Student: The target is a response regulatory domain-containing protein from Pseudomonadota, possibly just one domain of it: MTDRKLREIGDDPSLLIVDDDEAFLRRLARAMEKRGFAPTAVSSVAEGKEVVRTAPPPYAVIDLRLEDGNGLDVVNALREARPDARVIVLTGYGAIATAVAAVTSFASAGLET
The starting design is this minibinder: QPLLSVYQFKFPLKDKETGEKSPNSKTIWVAFVSEEDGKKAVEEMEKNITATTVSEFKIPLSELFKVLKVKNLQ

Computed backbone of the complex, before any changes:
């Protein structure tokens, strides 16, 4: 177990969780707290963007399908504010096209000229 | 308990207009609830996008924190 290099959480343990499934949010937030993160759990694109605008966290777990839109907007906002942010994108059933678009858009946003 | 299918994708950075190669790359983690959807998405991304899968594993939700912390999961 410990012969792998483990990354320290660092100076800022902030973690944004965006998912409109309340039971999932609560379960994940508690699990992450036990692991040393300081989660902020929100349920919408609008709320996720507000967290990023106010205090962009170095960590995020973001669901792609949200009631008020596409979680990709939160991912893009976070990476603009924090290019080195570690983000996990969650996808549910039947979201293949959304997942491919998110990854493609993310790759395109990283092009520098 | 159901397992998430988690992938790390790596993309070489390129100029959007010229296609010139950058020495940098970009990565993203994607966790699929559906294993089948995950496999199909990987096939599409590798076939149609210049991306590689650098990490692949299955974990329960309670272990998702490892993706954020462990460098050697790549």
């Amino acid at each position: 177990m410990t012969d792998r290099k483990l990354r320290e959480i660092g100076d800022d343990p902030s973690l944004l969780i965006v998912d409109d499934d309340e039971a999932f949010l609560r379960r994940l937030a508690r699990a992450m707290e036990k692991r040393g993160f300081a989660p902020t759990a929100v349920s919408s694109v609008a709320e996720g963007k507000e967290v990023v605008r106010t205090a962009p966290p170095p960590y995020a777990v973001i669901d792609l399908r949200l009631e008020d839109g596409n979680g990709l907007d939160v991912v893009n906002a976070l990476r603009e504010a924090r290019p080195d942010a570690r983000v996990i994108v969650l996808t549910g059933y039947g979201a293949i096209a959304t997942a491919v678009a998110a990854v493609t858009s993310f790759a395109s946003a990283g092009l520098e000229t | 308990q159901p397992l998430l299918s988690v992938y790390q994708f790596k993309f070489p950075l390129k100029d959007k207009e010229t296609g010139e190669k950058s020495p940098n790359s970009k990565t993203i983690w994607v966790a699929f609830v559906s294993e089948e959807d995950g496999k199909k998405a990987v096939e599409e991304m590798e076939k149609n996008i210049t991306a590689t899968t650098v990490s692949e594993f299955k974990i329960p939700l309670s272990e998702l924190f490892k993706v954020l912390k462990v460098k050697n999961l790549q």
How does it sit?

Tutor: Every structure and binding outcome here is computed rather than measured. The binder's second strand pairs with the target's through backbone hydrogen bonds, from binder Trp29, Ala31 and Val33 to target Val89 and Thr91. Its first helix meets target Ile96, Val100 and Val103, while its second covers target Phe24, Met32, Phe37 and Ile88.

Student: In which direction does alanine in place of the binder's Leu64 push predicted binding?

Tutor: Steeply downward, so we keep the starting design. Leu64, in the second helix, rests against target Ile88, which alanine hardly reaches. Binder Val67 also loses Ile88, and although Leu61 picks it up, the smaller side chain probably leaves this hydrophobic patch underfilled.

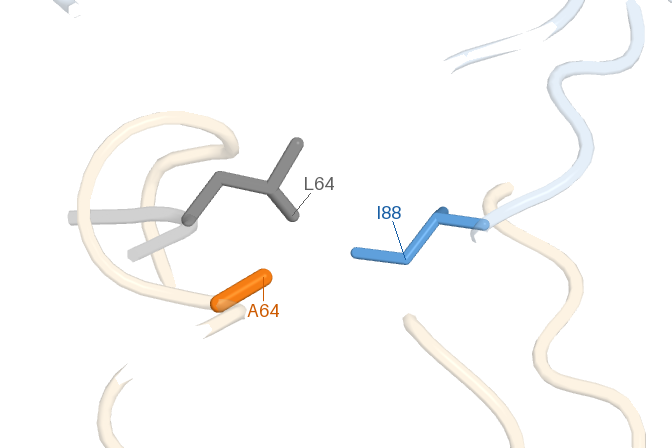
Alanine in place of Leu64 beside target Ile88, with the old side chain gray, the new one orange and the target blue. Throughout, dashed lines are the polar contacts of just the one model drawn; the text follows the consensus of the predictions, so the two can differ.

Student: What happens to affinity with tyrosine in place of Trp29, aspartate in place of Ala31 and isoleucine in place of Glu44?

Tutor: Predicted affinity falls sharply, and no reliable pose emerges. Trp29 and Ala31 belong to the paired strand, whereas Glu44 only grazes target Val100. A charge in that strand may be costly, but the substitutions can't be separated.

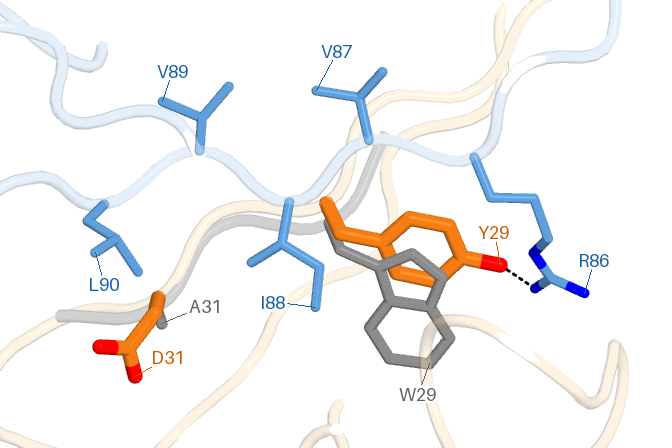
Aspartate in place of Ala31 and tyrosine in place of Trp29, with target Arg86 through Leu90.

Student: Would glutamate in place of Phe9, tryptophan in place of Lys14 and arginine in place of Lys26 help or hurt?

Tutor: Hurt badly, by prediction, leaving the binder's placement uncertain. Originally Phe9 skims target Val103, Lys26 leans on target Phe106, and Lys14 has no lasting partner. Those modest contacts don't explain so large a drop.

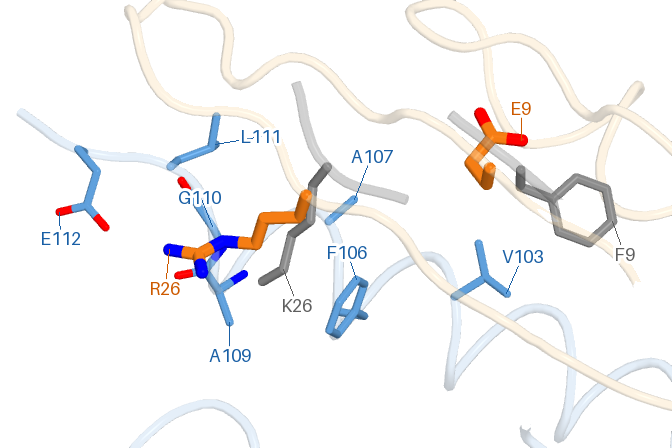
Arginine in place of Lys26 and glutamate in place of Phe9, with target Val103, Phe106 and Ala107.

Student: Do leucine in place of Val33, aspartate in place of Ser34 and arginine in place of Lys71 render the binder less effective?

Tutor: No, about equally effective in the prediction, so none is kept. Leu33 retains the backbone bond to target Thr91, and Asp34 still touches target Tyr93. Arg71 gives up target Arg7 and approaches the like-charged target Arg86, with no evident net cost.

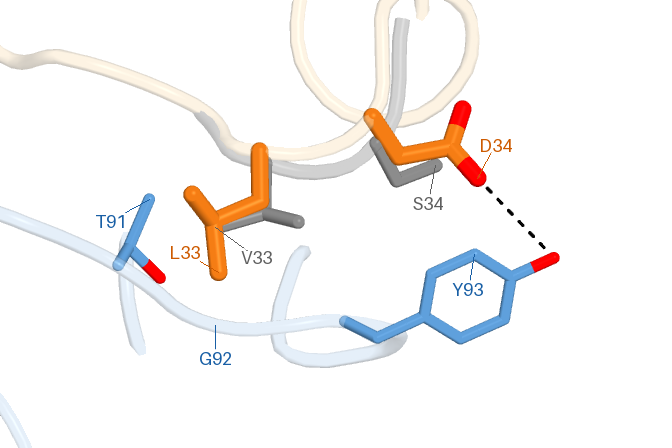
Leucine in place of Val33 and aspartate in place of Ser34, with target Thr91, Gly92 and Tyr93.

Student: Which way does binding move with glutamine in place of Lys14, lysine in place of Ala31 and asparagine in place of Lys69?

Tutor: Far downward in the model, with no dependable pose. Ala31 pairs with the target strand, and Lys69 lies against target Ile9 and Phe37. A bulky charge at the first site or a short polar group at the second could each be responsible.

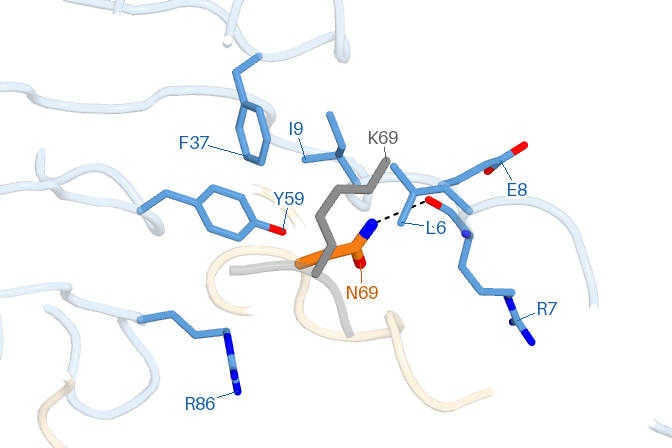
Asparagine in place of Lys69, with target Arg7, Ile9 and Phe37.

Student: What happens to affinity with alanine in place of Phe11?

Tutor: Predicted affinity holds steady, and the starting design stays. This first-strand residue trades target Val103 for Phe106 while keeping Ala107, suggesting that the phenyl ring is dispensable here.

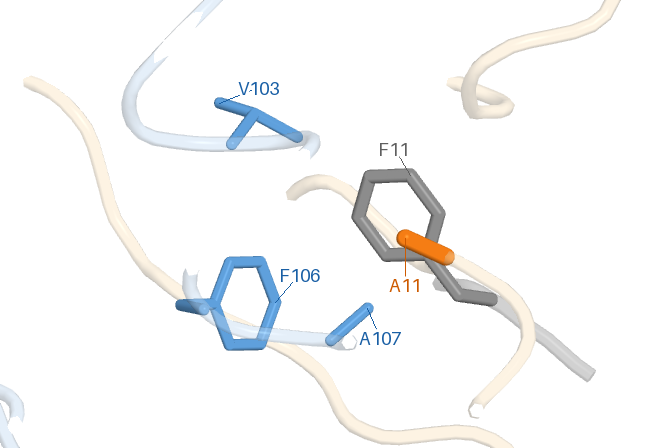
Alanine in place of Phe11, with target Val103, Phe106 and Ala107.

Student: Would lysine in place of Phe9, glutamate in place of Lys69 and alanine in place of Gln74 help or hurt?

Tutor: They're predicted to hurt greatly, and the pose becomes unreliable. Phe9 and Gln74 touch the target only lightly. Glutamate may suit target Ile9 and Phe37 less than lysine's longer hydrocarbon stem does, though nothing isolates that effect.

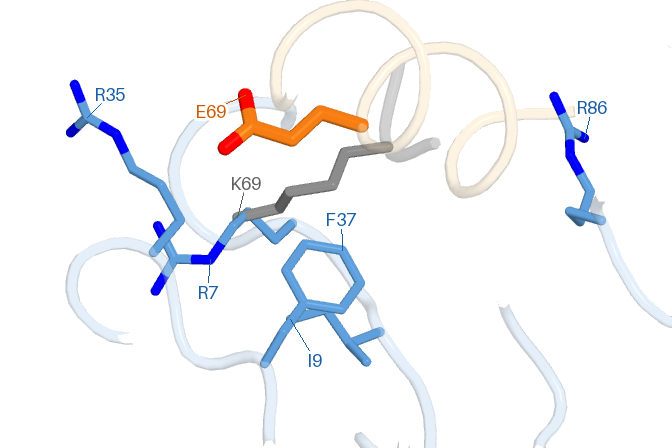
Glutamate in place of Lys69, with target Arg7, Ile9 and Phe37.

Student: Do leucine in place of Ile28, glycine in place of Ser55 and leucine in place of Lys69 make the binder less effective?

Tutor: No, the model finds it more effective, and this becomes the best design so far. Leu69 keeps the backbone bond to target Arg7 and the contacts with Ile9 and Phe37, adding Leu6 and Tyr59. Leu28 holds target Val89 but releases Phe106, and Gly55 brushes target Arg4. Better hydrophobic packing at 69 is plausible, but the credit belongs to the group.

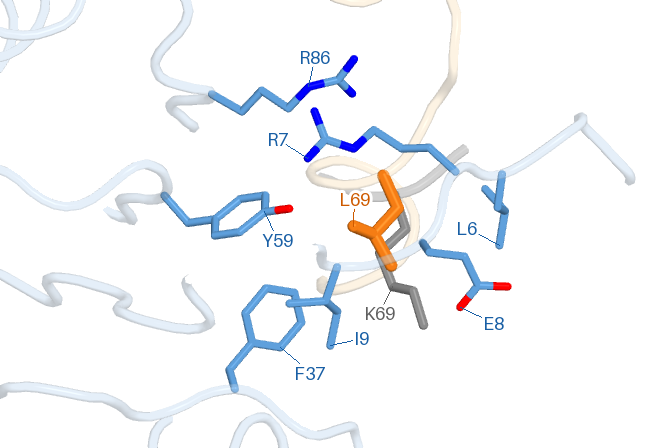
Leucine in place of Lys69, with target Leu6, Ile9, Phe37 and Tyr59.

Student: Building on that, where do serine in place of Gly55 and leucine in place of Val67 push binding?

Tutor: Nowhere; predicted binding stays put, so neither is adopted. Ser55 grazes target Arg4 as glycine does, and Leu67 adds target Met1 to Ile88. Other contacts come and go, perhaps cancelling out.

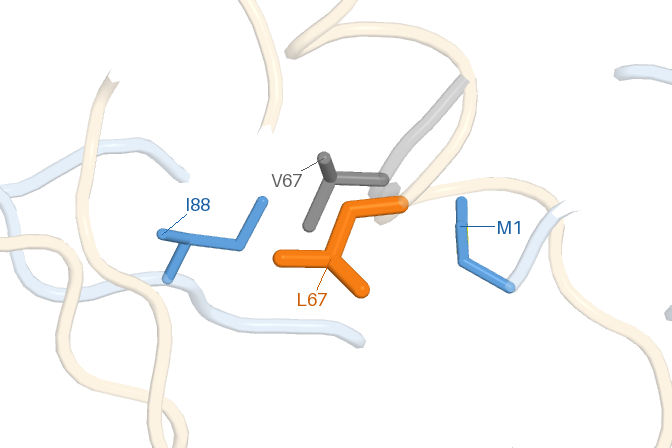
Leucine in place of Val67, with target Met1 and Ile88.

Student: What happens to affinity with valine in place of Leu28, glutamate in place of Val33 and lysine in place of Leu69?

Tutor: Predicted affinity falls. Val28 regains target Phe106, and Glu33 makes only glancing contacts, as valine does in the best design so far. Lys69 loses target Ile9 and Tyr59, which fits a preference for leucine without proving it.

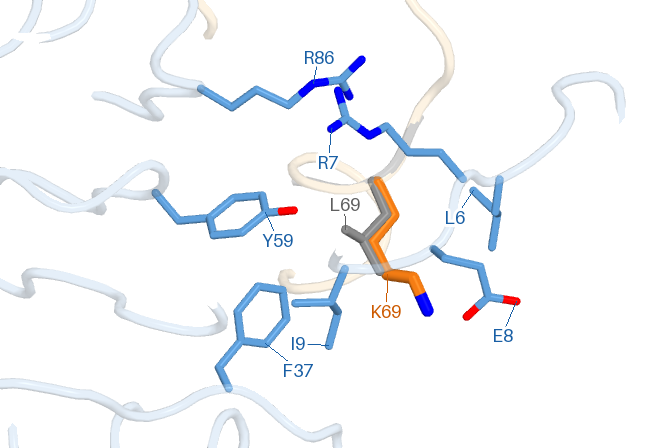
Lysine in place of Leu69, with target Ile9, Phe37 and Tyr59.

Student: Would leucine in place of Phe32 and aspartate in place of Leu73 help or hurt?

Tutor: Hurt, according to the prediction, even though Asp73 forms a salt bridge with target Arg86. Leu32 still meets target Thr91. It may fill that spot less well than a ring, but the contacts don't settle the cause.

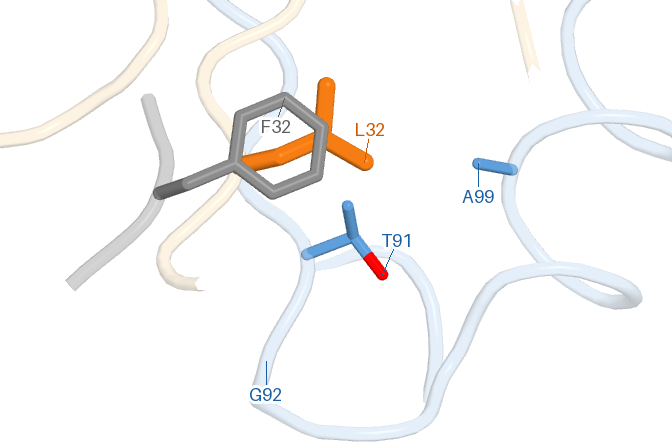
Leucine in place of Phe32, with target Thr91, Gly92 and Ala99.

Student: Does leucine in place of Ser62 render the binder less effective?

Tutor: No, it's expected to be equally effective, and serine stays. Both residues merely skim target Ala31 and Arg35 from the second helix, with leucine also brushing Arg27. The extra hydrophobic bulk apparently finds little to bury.

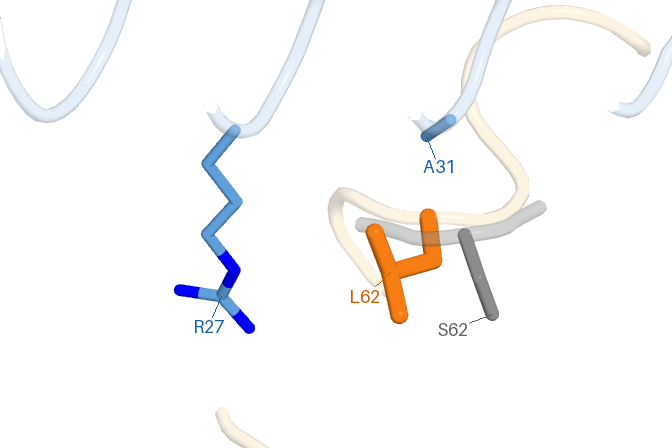
Leucine in place of Ser62, with target Arg27 and Ala31.

Student: In which direction do alanine in place of Leu13, leucine in place of Phe57 and isoleucine in place of Phe65 push binding?

Tutor: Downward, as modelled. Ala13 loses a faint touch on target Glu112, and Leu57 lets go of target Arg4. Ile65 keeps target Met32 and Phe37 but swaps Arg35 for Leu15. All these side chains shrink, so reduced packing may be the cause.

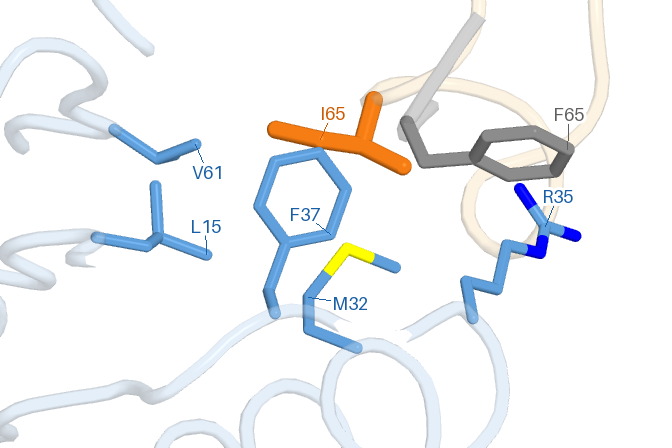
Isoleucine in place of Phe65, with target Leu15, Met32, Arg35 and Phe37.

Student: What happens to affinity with tryptophan in place of Leu69?

Tutor: Computed affinity falls. Tryptophan keeps target Leu6 and gains a backbone bond to Arg86, but loses Arg7, Ile9, Phe37 and Tyr59. The large, rigid ring seems unable to fit where leucine sits.

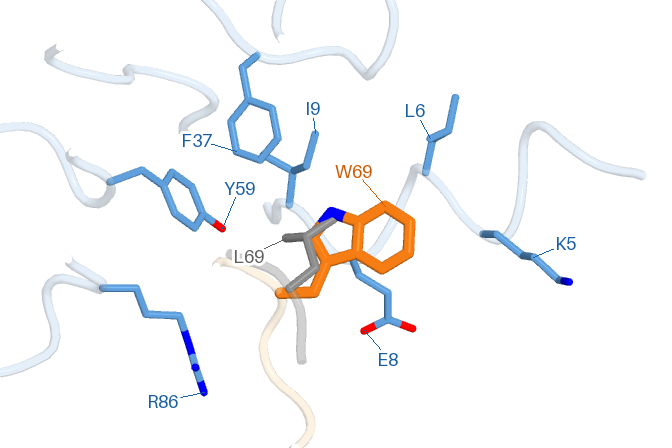
Tryptophan in place of Leu69, with target Leu6, Ile9, Phe37 and Arg86.

Student: Would aspartate in place of Asn24 and alanine in place of Glu56 help or hurt?

Tutor: Neither, really, in the prediction, so we leave them out. The loop residue Asn24 hydrogen-bonds to target Glu112, and aspartate doesn't, suggesting that bond contributes little. Position 56 has no stable contact either way.

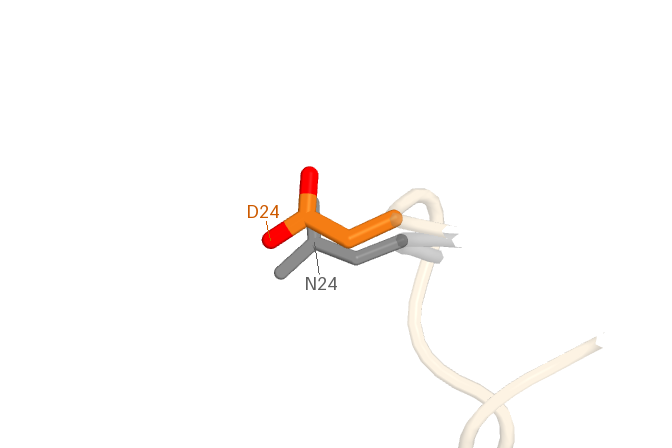
Aspartate in place of Asn24, with no target residue near enough to be drawn.

Student: Does glycine in place of Phe32 render the binder less effective?

Tutor: Yes, much less effective by prediction. Phe32 presses on target Thr91, whereas glycine scarcely touches Thr91 and Ile96. The pose shifts, and the binder loses its hold on target Phe106 and Arg4. Removing the ring probably both leaves a gap and loosens the paired strand.

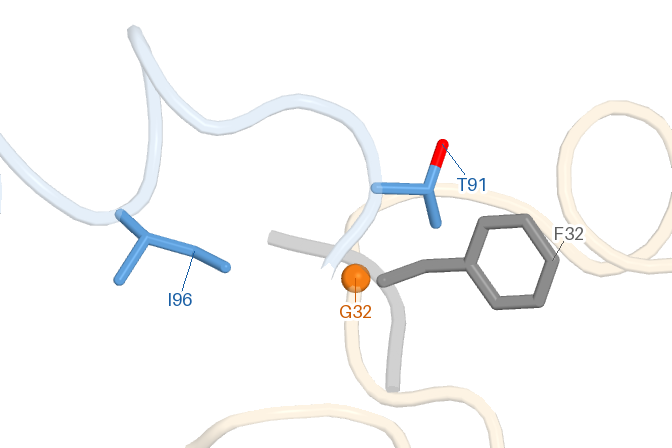
Glycine in place of Phe32, with target Thr91 and Ile96.

Student: Which way do tyrosine in place of Phe11 and arginine in place of Lys14 push binding?

Tutor: Upward in the model, making this the best design so far. Tyr11 moves from target Val103 onto Phe106 and Ala107 and hydrogen-bonds to Arg79. Arg14 brushes the target around Ser108 and Gly110, where lysine has no steady partner. Tyrosine's hydroxyl may supply something phenylalanine and alanine lack, though either substitution could matter.

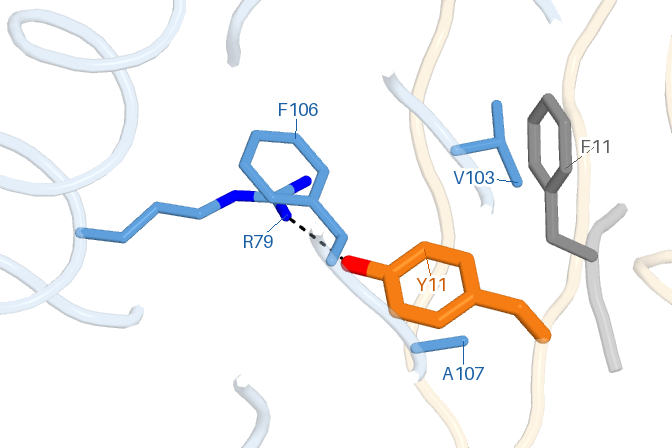
Tyrosine in place of Phe11, with target Arg79, Val103, Phe106 and Ala107.

Student: With those kept, what happens to affinity with leucine in place of Phe9?

Tutor: Predicted affinity rises, so leucine is kept. Phe9 contacts target Val103, while leucine has no persistent contact. However, binder Leu28 now reaches target Leu72 and Val103, and binder Arg14 gains a backbone bond to target Glu112. The benefit seems indirect: a smaller, still nonpolar residue may let its neighbours settle.

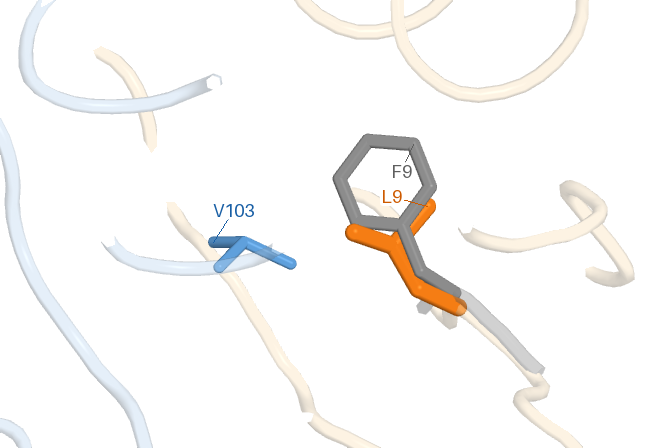
Leucine in place of Phe9, with target Val103.

Student: Which design comes out best overall?

Tutor: That one, carrying Leu9, Tyr11, Arg14, Leu28, Gly55 and Leu69. It's predicted to bind far better than the start, with a confidently modelled interface: QPLLSVYQLKYPLRDKETGEKSPNSKTLWVAFVSEEDGKKAVEEMEKNITATTVGEFKIPLSELFKVLLVKNLQ

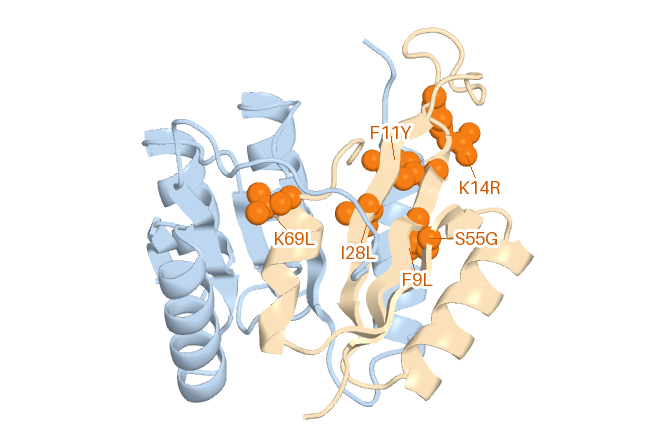
The final complex, with the target pale blue, the binder pale orange and side chains that differ from the start as orange spheres.

Student: So what does this target want from a binder?

Tutor: The predictions favor a strand paired with target Val89 and Thr91, flanked by well-fitted hydrophobic side chains. On the binder, that means retaining Trp29, a small Ala31 and the ring of Phe32, with Leu64 against target Ile88 and Leu69 among target Ile9, Phe37 and Tyr59. They also favor leucine at 9 and, as a pair, Tyr11 and Arg14 reaching toward target Arg79 and the target's tail. Leu28 and Phe65 pack well, though neither is tested alone.

They argue against stripping the side chain at 32, shrinking 64 to alanine or putting tryptophan at 69. Charges at binder positions 9 and 31, and asparagine or glutamate at 69, are suspect too, but only as members of groups predicted to bind poorly.